# Side-chain swaps in a nanobody against M-phase inducer phosphatase 2

The target is the rhodanese domain of human M-phase inducer phosphatase 2.

Target sequence: IVDKFVIVDCRYPYEYEGGHIKTAVNLPLERDAESFLLKSPIAPCSLDKRVILIFHCEFSSERGPRMCRFIRERDRAVNDYPSLYYPEMYILKGGYKEFFPQHPNFCE

Starting nanobody, numbered sequentially along the chain: EVQLVESGGGVVQPGGSLRLSCAASGFTLGGYALYWYRQAAGIERELIASIHSSGTKLYVDSVKGRFTISRDNSENTMYLQMNSLRAEDTGLYYCATIKGRPGSLREVWGQGTLVTVSS

Here is the predicted structure of the unmutated complex.
Amino acid sequence: IVDKFVIVDCRYPYEYEGGHIKTAVNLPLERDAESFLLKSPIAPCSLDKRVILIFHCEFSSERGPRMCRFIRERDRAVNDYPSLYYPEMYILKGGYKEFFPQHPNFCE
Amino acid sequence: EVQLVESGGGVVQPGGSLRLSCAASGFTLGGYALYWYRQAAGIERELIASIHSSGTKLYVDSVKGRFTISRDNSENTMYLQMNSLRAEDTGLYYCATIKGRPGSLREVWGQGTLVTVSS
């Protein structure tokens, strides 16, 4: 009974297929990420737990942060203030490029 | 040339089942991420499922547990098994693949197959 972590890999399919963080979902396009995350929001494990989104790309300098901001803006737009489906969103600093050498056991 | 052709759409009652096929020609499916999208009347086309070359699958919540994406590389075909169909599943279903890298992305789409769920 823990918070649910959803890792969003914003890289294109060929990058994801070349290696990715275990359990990460590949959502390279804004339209697809919006559909996946916001059209049918991911339910938490229980009512008092949260769904935490973690966005990344190869370096987390552009595509990851851009996607995160996009989803935050859309989440605010589809909910009445101050409600959000995903109050907690984070960016994996350094992206997959930094993550893999340090944590190869968490990648596949 | 890469082509995708959908088939298997039709009219079905609520609670029924359909199996959609997406046949590839001009290339072998085995190295590509493959996608199913759905478009209801008056609504933008939406992703509903994907399958990567590794076999990793993604479903949106509205179809989880009811739809199953799969591929058969020996027949060069992707499938979408749709069970427990509902009226809101009515729409035009497209298969697609995404090729390339940032700055040179190419989307390849089929023409769509119509699914109508009605009494």

All structures and binding effects here are computer predictions, not measurements.

1. The first swap is Y59→I, in the binder's CDR2, one of its three recognition loops. The starting design has no reliable placement on the target, so what the tyrosine touches is unknown. Carrying Y59→I, the nanobody is predicted to be a weaker binder than the running best, which is the starting design. The variant cannot be placed reliably either. Isoleucine gives up an aromatic ring and a hydroxyl, but no contact shows whether either matters.

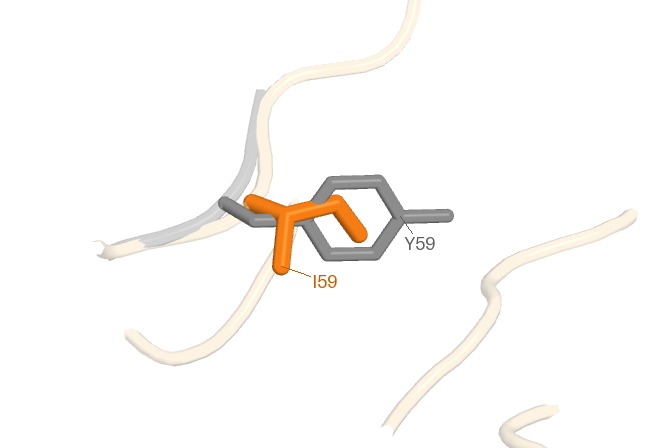
Y59→I with the old binder laid onto the new pose, the old side chain in gray and the new one in orange; target residues, blue in close-ups, are too distant to be drawn. Dashes in these pictures mark polar contacts in a single prediction; the text goes by what most predictions agree on, which may be fewer bonds.

2. A33→V adds two methyl groups to a small side chain in CDR1, where the alanine's partners are uncertain. The predicted call on this swap is weakened binding relative to the running best. The pose remains unresolved. Valine branches close to the backbone and needs more room than alanine, so crowding is one possible reason.

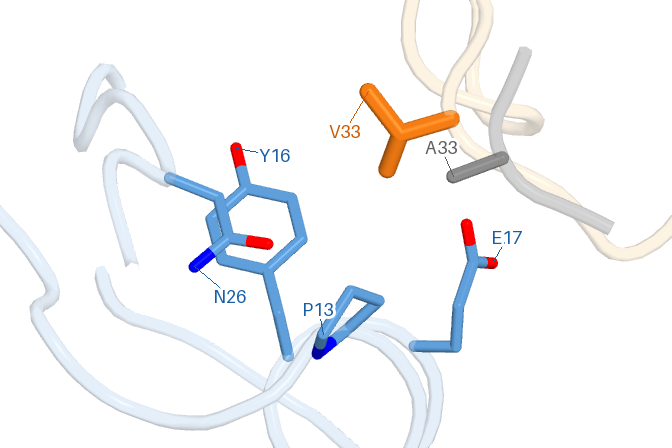
A33→V, with target residues P13, Y16, E17 and N26.

3. Y59→F/E107→R removes a hydroxyl in CDR2 and turns a negative charge positive in CDR3. Neither original residue has contacts that can be trusted. Given these swaps, the variant is expected to fall short of the running best in binding the target. No dependable pose emerges. The charge reversal is the more drastic chemical change, but this design cannot separate its effect from that of the phenylalanine.

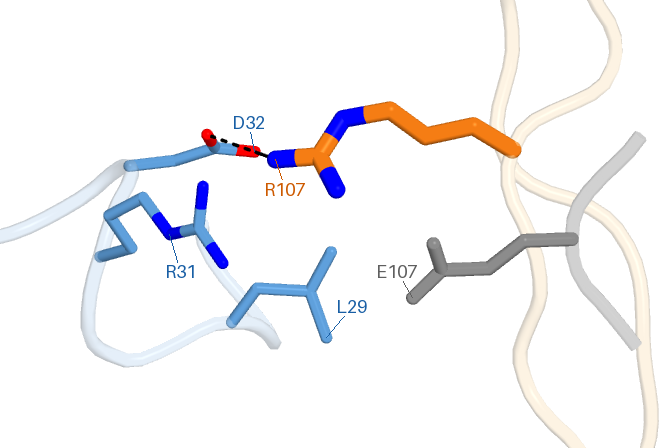
E107→R, with target residues L29, R31 and D32.

4. G31→A puts a methyl group on a CDR1 glycine whose position relative to the target is unsettled. With alanine here, the nanobody is predicted to be a weaker binder than the running best. Glycine allows backbone shapes that other residues find costly, and the loop may use that freedom, but there are no reliable contacts to explain the result.

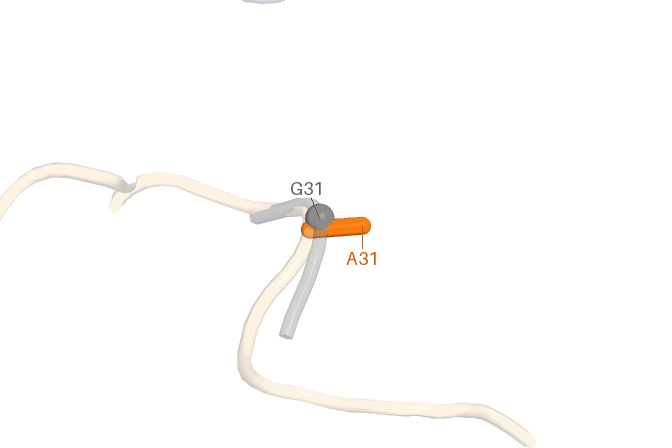
G31→A, with the old binder laid onto the new pose and no target residue near enough to draw.

5. L58→I keeps the size and greasiness of a CDR2 side chain while moving its branch point toward the backbone. The leucine has no established partners at this stage. Binding is predicted to weaken relative to the running best. The placement is still uncertain, so the most we can infer is that shape may matter here as well as hydrophobicity.

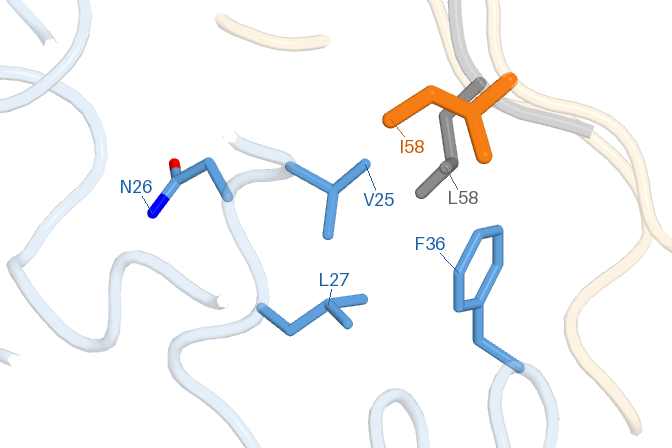
L58→I, with target residues V25, N26, L27 and F36.

6. H52→Y replaces a compact polar ring in CDR2 with a longer aromatic side chain. What the histidine touches in the starting design is unclear. Given H52→Y, the variant is expected to bind less well than the running best. Tyrosine can still make hydrogen bonds, but its polar group sits farther from the backbone. That could be a poorer fit, although the pose is too doubtful to show it.

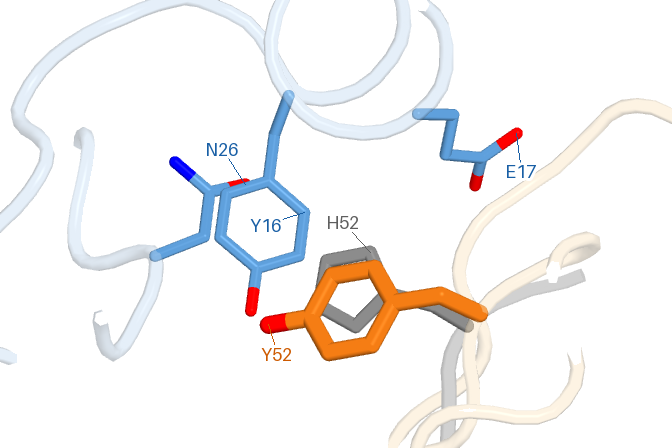
H52→Y, with target residues Y16, E17 and N26.

7. S53→Y/P102→M enlarges a CDR2 serine and exchanges a rigid CDR3 proline for flexible methionine. Neither old residue can be assigned a partner on the target. Carrying both swaps, the nanobody is modelled as a weaker binder than the running best. It also lacks a convincing pose. Added bulk in one loop, lost stiffness in the other, or both could be responsible.

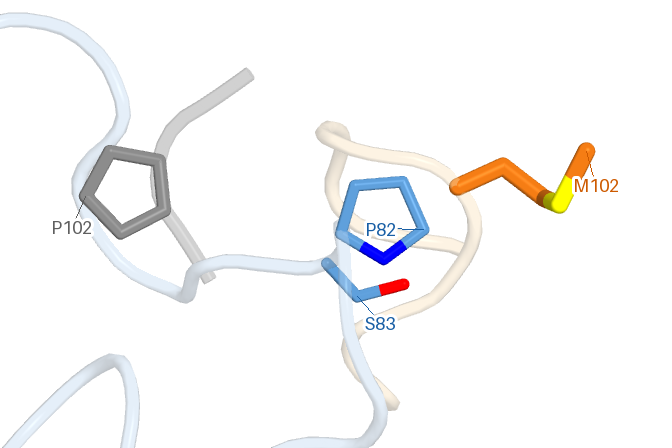
P102→M, with the old binder laid onto the new pose and target residues P82 and S83 drawn.

8. H52→S cuts the CDR2 histidine, its contacts still unknown, down to a short side chain with a hydroxyl. The computed call is weakened binding relative to the running best. Again there is no trustworthy interface to inspect. With both a larger and a smaller replacement faring worse, histidine's particular size and hydrogen-bonding geometry may suit this position.

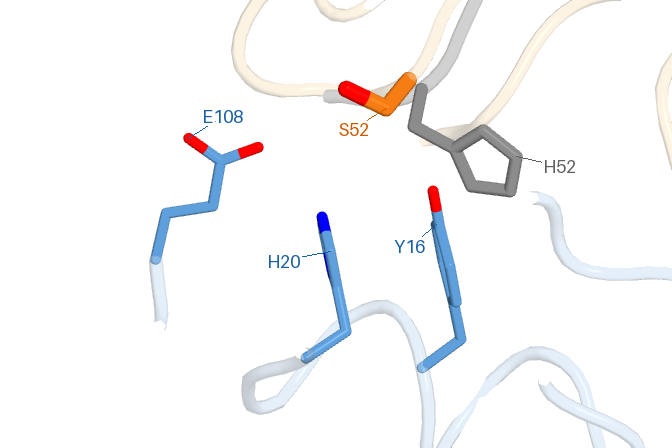
H52→S, with the old binder laid onto the new pose and target residues Y16, H20 and E108 drawn.

9. S53→Y now comes alone, at a CDR2 serine with no defined contacts. Given this swap, the variant is expected to trail the running best in binding the target. Its placement stays unresolved. The tyrosine is unfavorable by itself, perhaps because of its bulk, which leaves open what P102→M contributes in design 7.

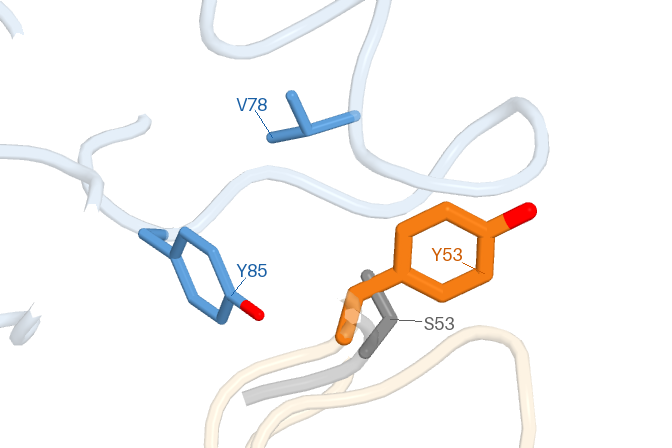
S53→Y, with the old binder laid onto the new pose and target residues V78 and Y85 drawn.

10. T56→I keeps a branched side chain in CDR2 but trades its hydroxyl for hydrocarbon. The threonine's neighbors on the target are uncertain. With isoleucine here, the nanobody is predicted to be a weaker binder than the running best. The loop may prefer a polar group at this spot, but no reliable pose is available to check that idea.

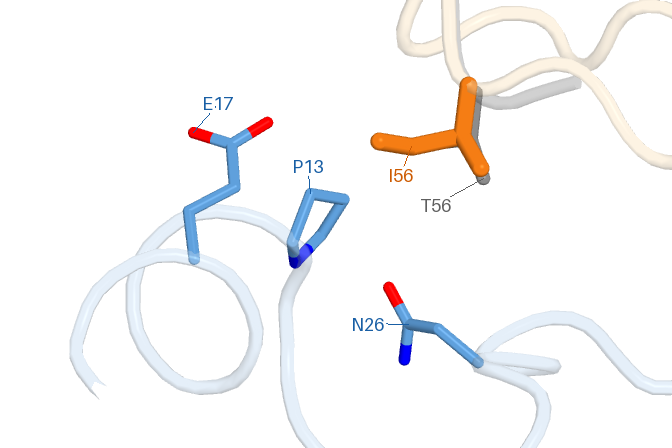
T56→I, with the old binder laid onto the new pose and target residues P13, E17 and N26 drawn.

11. L58→I/Y59→N changes two adjacent CDR2 residues, neither with known contacts, reshaping the leucine and replacing the aromatic ring with a small amide. The prediction for the pair is weakened binding, so the starting design remains the running best. The pose offers no dependable explanation. L58→I is already unfavorable alone, so the asparagine cannot be judged from this result.

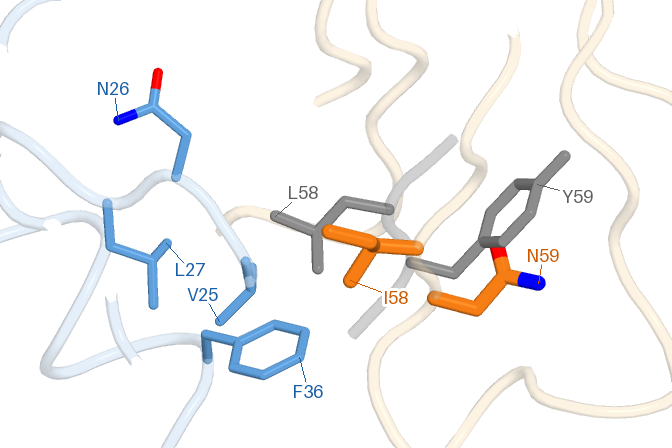
L58→I/Y59→N, with target residues V25, N26, L27 and F36.

12. L34→N replaces a hydrophobic CDR1 residue with a polar one of similar size. The leucine has no contacts that can be read from the starting design. Given L34→N, the variant is expected to surpass the running best in binding the target by a wide margin, and the swap is carried forward. The nanobody now has an interface that can be read, yet its N34 makes no consistent contact with the target, so direct contacts do not explain the gain. This position usually faces into the nanobody fold, and the swap may alter how the neighboring loops are presented.

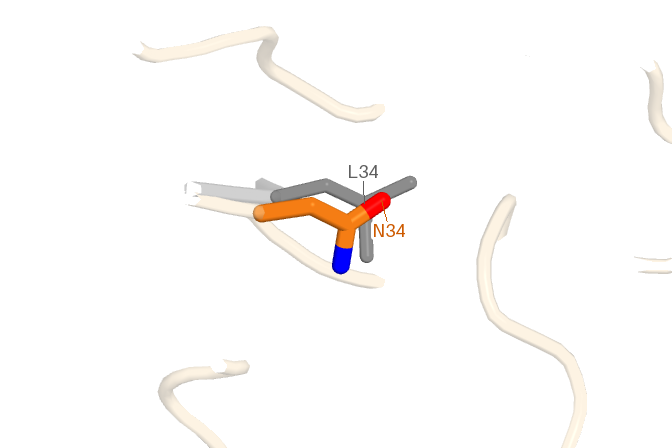
L34→N, with no target residue near enough to draw.

13. G31→D/L105→M adds a negative charge in CDR1 and a longer, unbranched side chain in CDR3. Beforehand, binder G31 has no regular partner, and binder L105 only grazes target L29. Carrying the pair, the nanobody is predicted to be a stronger binder than the running best, and both swaps are kept. Binder D31 still has no steady partner, while M105 rests against target Y12. In CDR2, binder S54 gains a hydrogen bond to target E17 as the backbone of S53 loses one. Methionine's flexible, sulfur-containing side chain often sits well against aromatic rings, which makes it a plausible contributor, but neither swap is tested alone.

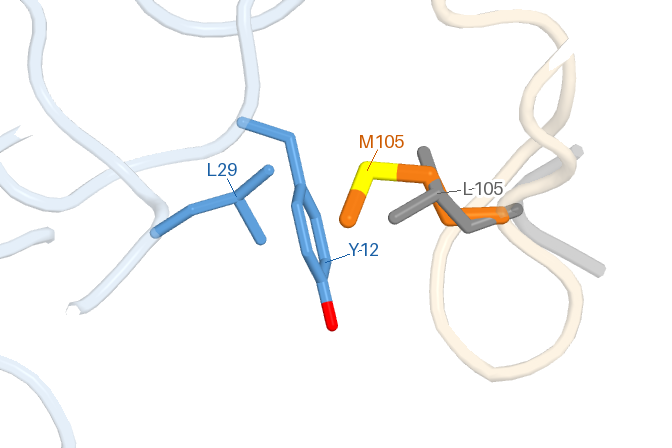
L105→M, with target residues Y12 and L29.

14. G100→S adds a small polar side chain in CDR3, where the glycine makes no sustained contact with the target. The predicted call is improved binding, and this design becomes the running best. Binder S100 sits against target Y12 and hydrogen-bonds to the backbone of target Y14. Elsewhere, binder I98 meets target P13 and the S53 backbone regains its hydrogen bond to target E17, while binder P102 loses its contact with target Y12. Serine seems small enough to approach the target's backbone while offering it a hydroxyl, and that anchor may help seat the rest of the loop.

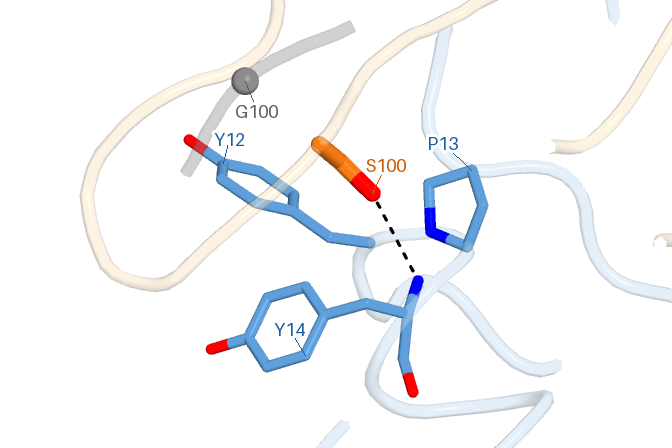
G100→S, with target residues Y12, P13 and Y14.

15. L58→M changes a CDR2 leucine that, in the running best, lies against target V25 and F36. Given L58→M, the variant is expected to roughly equal the running best in binding the target, and leucine stays. Methionine touches the same two residues. This hydrophobic patch appears to accept either side chain. Neither branches next to the backbone as isoleucine does, which might explain the contrast with design 5, although that swap is made on the starting sequence.

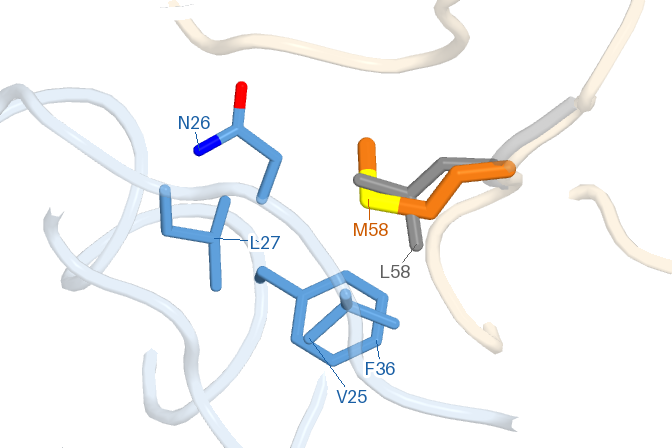
L58→M, with target residues V25, N26, L27 and F36.

16. P102→L replaces the CDR3 proline that leans on target Y14. With leucine in its place, the nanobody is modelled as a weaker binder than the running best, so the proline is retained. Binder L102 makes a backbone hydrogen bond to target Y14 instead of the earlier packing. Two other packing contacts disappear, binder S100 with target Y12 and binder D61 with target S40. Proline likely both fits the tyrosine ring and holds the loop in shape, and the new hydrogen bond does not seem to make up for that.

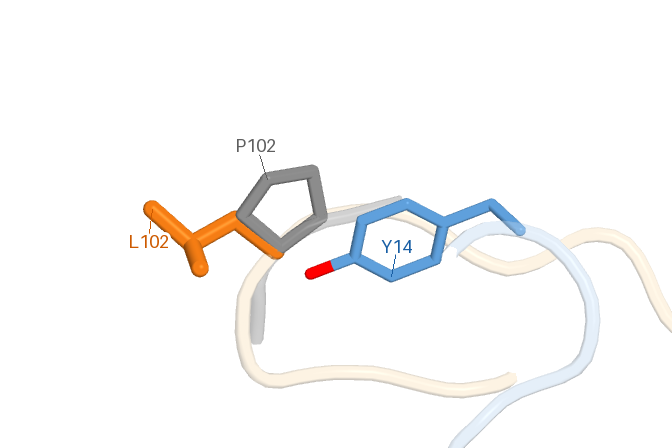
P102→L, with target residue Y14.

17. H52→Y/S100→G enlarges the CDR2 ring and returns the CDR3 serine to glycine. Binder H52 nestles against target Y16, E17 and N26 and hydrogen-bonds to N26, while binder S100 engages target Y12 and the backbone of Y14. The computed call is greatly weakened binding relative to the running best, and neither swap is kept. Binder Y52 preserves the histidine's contacts and adds target P13, but G100 only brushes target Y14. Packing is also lost between binder L58 and target F36, binder D61 and target S40, and binder I98 and target P13. Earlier designs favor histidine over tyrosine and serine over glycine separately, so both swaps may contribute, perhaps by shifting the binder while removing an anchor.

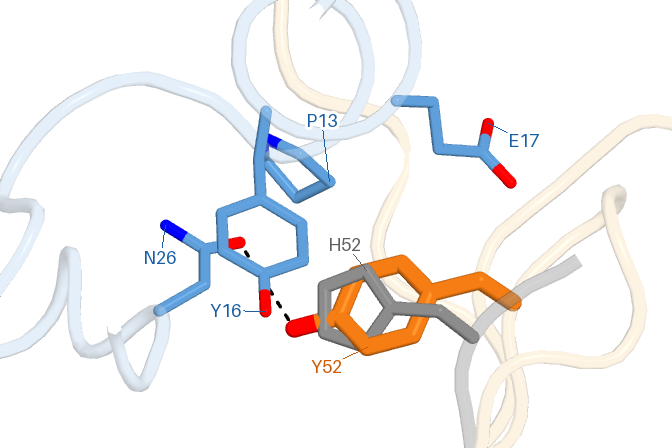
H52→Y, with target residues P13, Y16, E17 and N26.

18. Y59→F removes the hydroxyl from a CDR2 tyrosine that makes only glancing contact with target F36. Given Y59→F, the variant is expected to bind about as well as the running best, and tyrosine stays. Phenylalanine touches F36 just as lightly, so the hydroxyl appears dispensable. This casts suspicion on E107→R in design 3, though the different background prevents a firm conclusion.

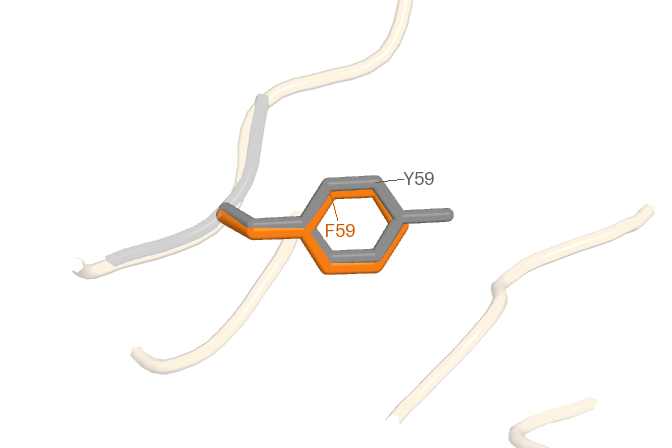
Y59→F, with no target residue near enough to draw.

The best of the series is design 14, which carries G31→D/L34→N/G100→S/L105→M. It is predicted to bind far better than the start, and its interface is modelled with confidence.

Final sequence: EVQLVESGGGVVQPGGSLRLSCAASGFTLGDYANYWYRQAAGIERELIASIHSSGTKLYVDSVKGRFTISRDNSENTMYLQMNSLRAEDTGLYYCATIKSRPGSMREVWGQGTLVTVSS

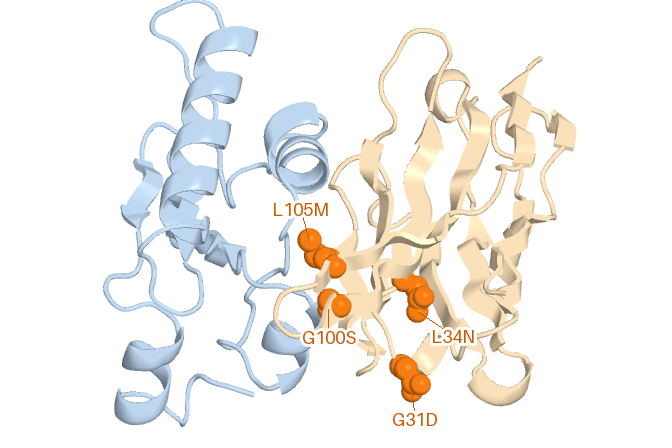
The whole final complex, with the target in pale blue, the binder in pale orange and the side chains that differ from the start as orange spheres.

The predictions favor a binder whose CDR3 fits closely around target Y12, P13 and Y14. That means a small hydrogen-bonding serine at binder position 100, proline at 102 against Y14, and a flexible hydrophobic side chain at 105, where methionine reaches target Y12, P28 and L29. Binder I98, together with the small A33 of CDR1, covers target P13.

In CDR2, the favored residues are compact and polar where they face target Y16, E17 and N26. Binder H52 contacts all three, while S53 and S54 hydrogen-bond to E17. The hydrophobic patch at target V25 and F36 takes leucine or methionine at binder position 58, with framework V60 also meeting F36.

The modelled interface extends further along the framework, at positions these swaps leave untested. Binder Y37 hydrogen-bonds to target R31 and D32, binder L47 contacts target D32 and S35, and binder D61 and S62 engage the target loop around S40. Target R31 also lies against binder W109 and forms a salt bridge with E107 of CDR3, which argues for keeping that residue acidic.

The predictions disfavor glycine at binder position 100 and leucine at 102. On the starting sequence, where the structural reasons are uncertain, they also go against tyrosine or serine at 52, tyrosine at 53, valine at 33, alanine at 31, and isoleucine at 56, 58 or 59. They strongly favor asparagine over leucine at 34, even though it has no steady contact with the target, so the residues supporting the loops deserve attention alongside those at the interface.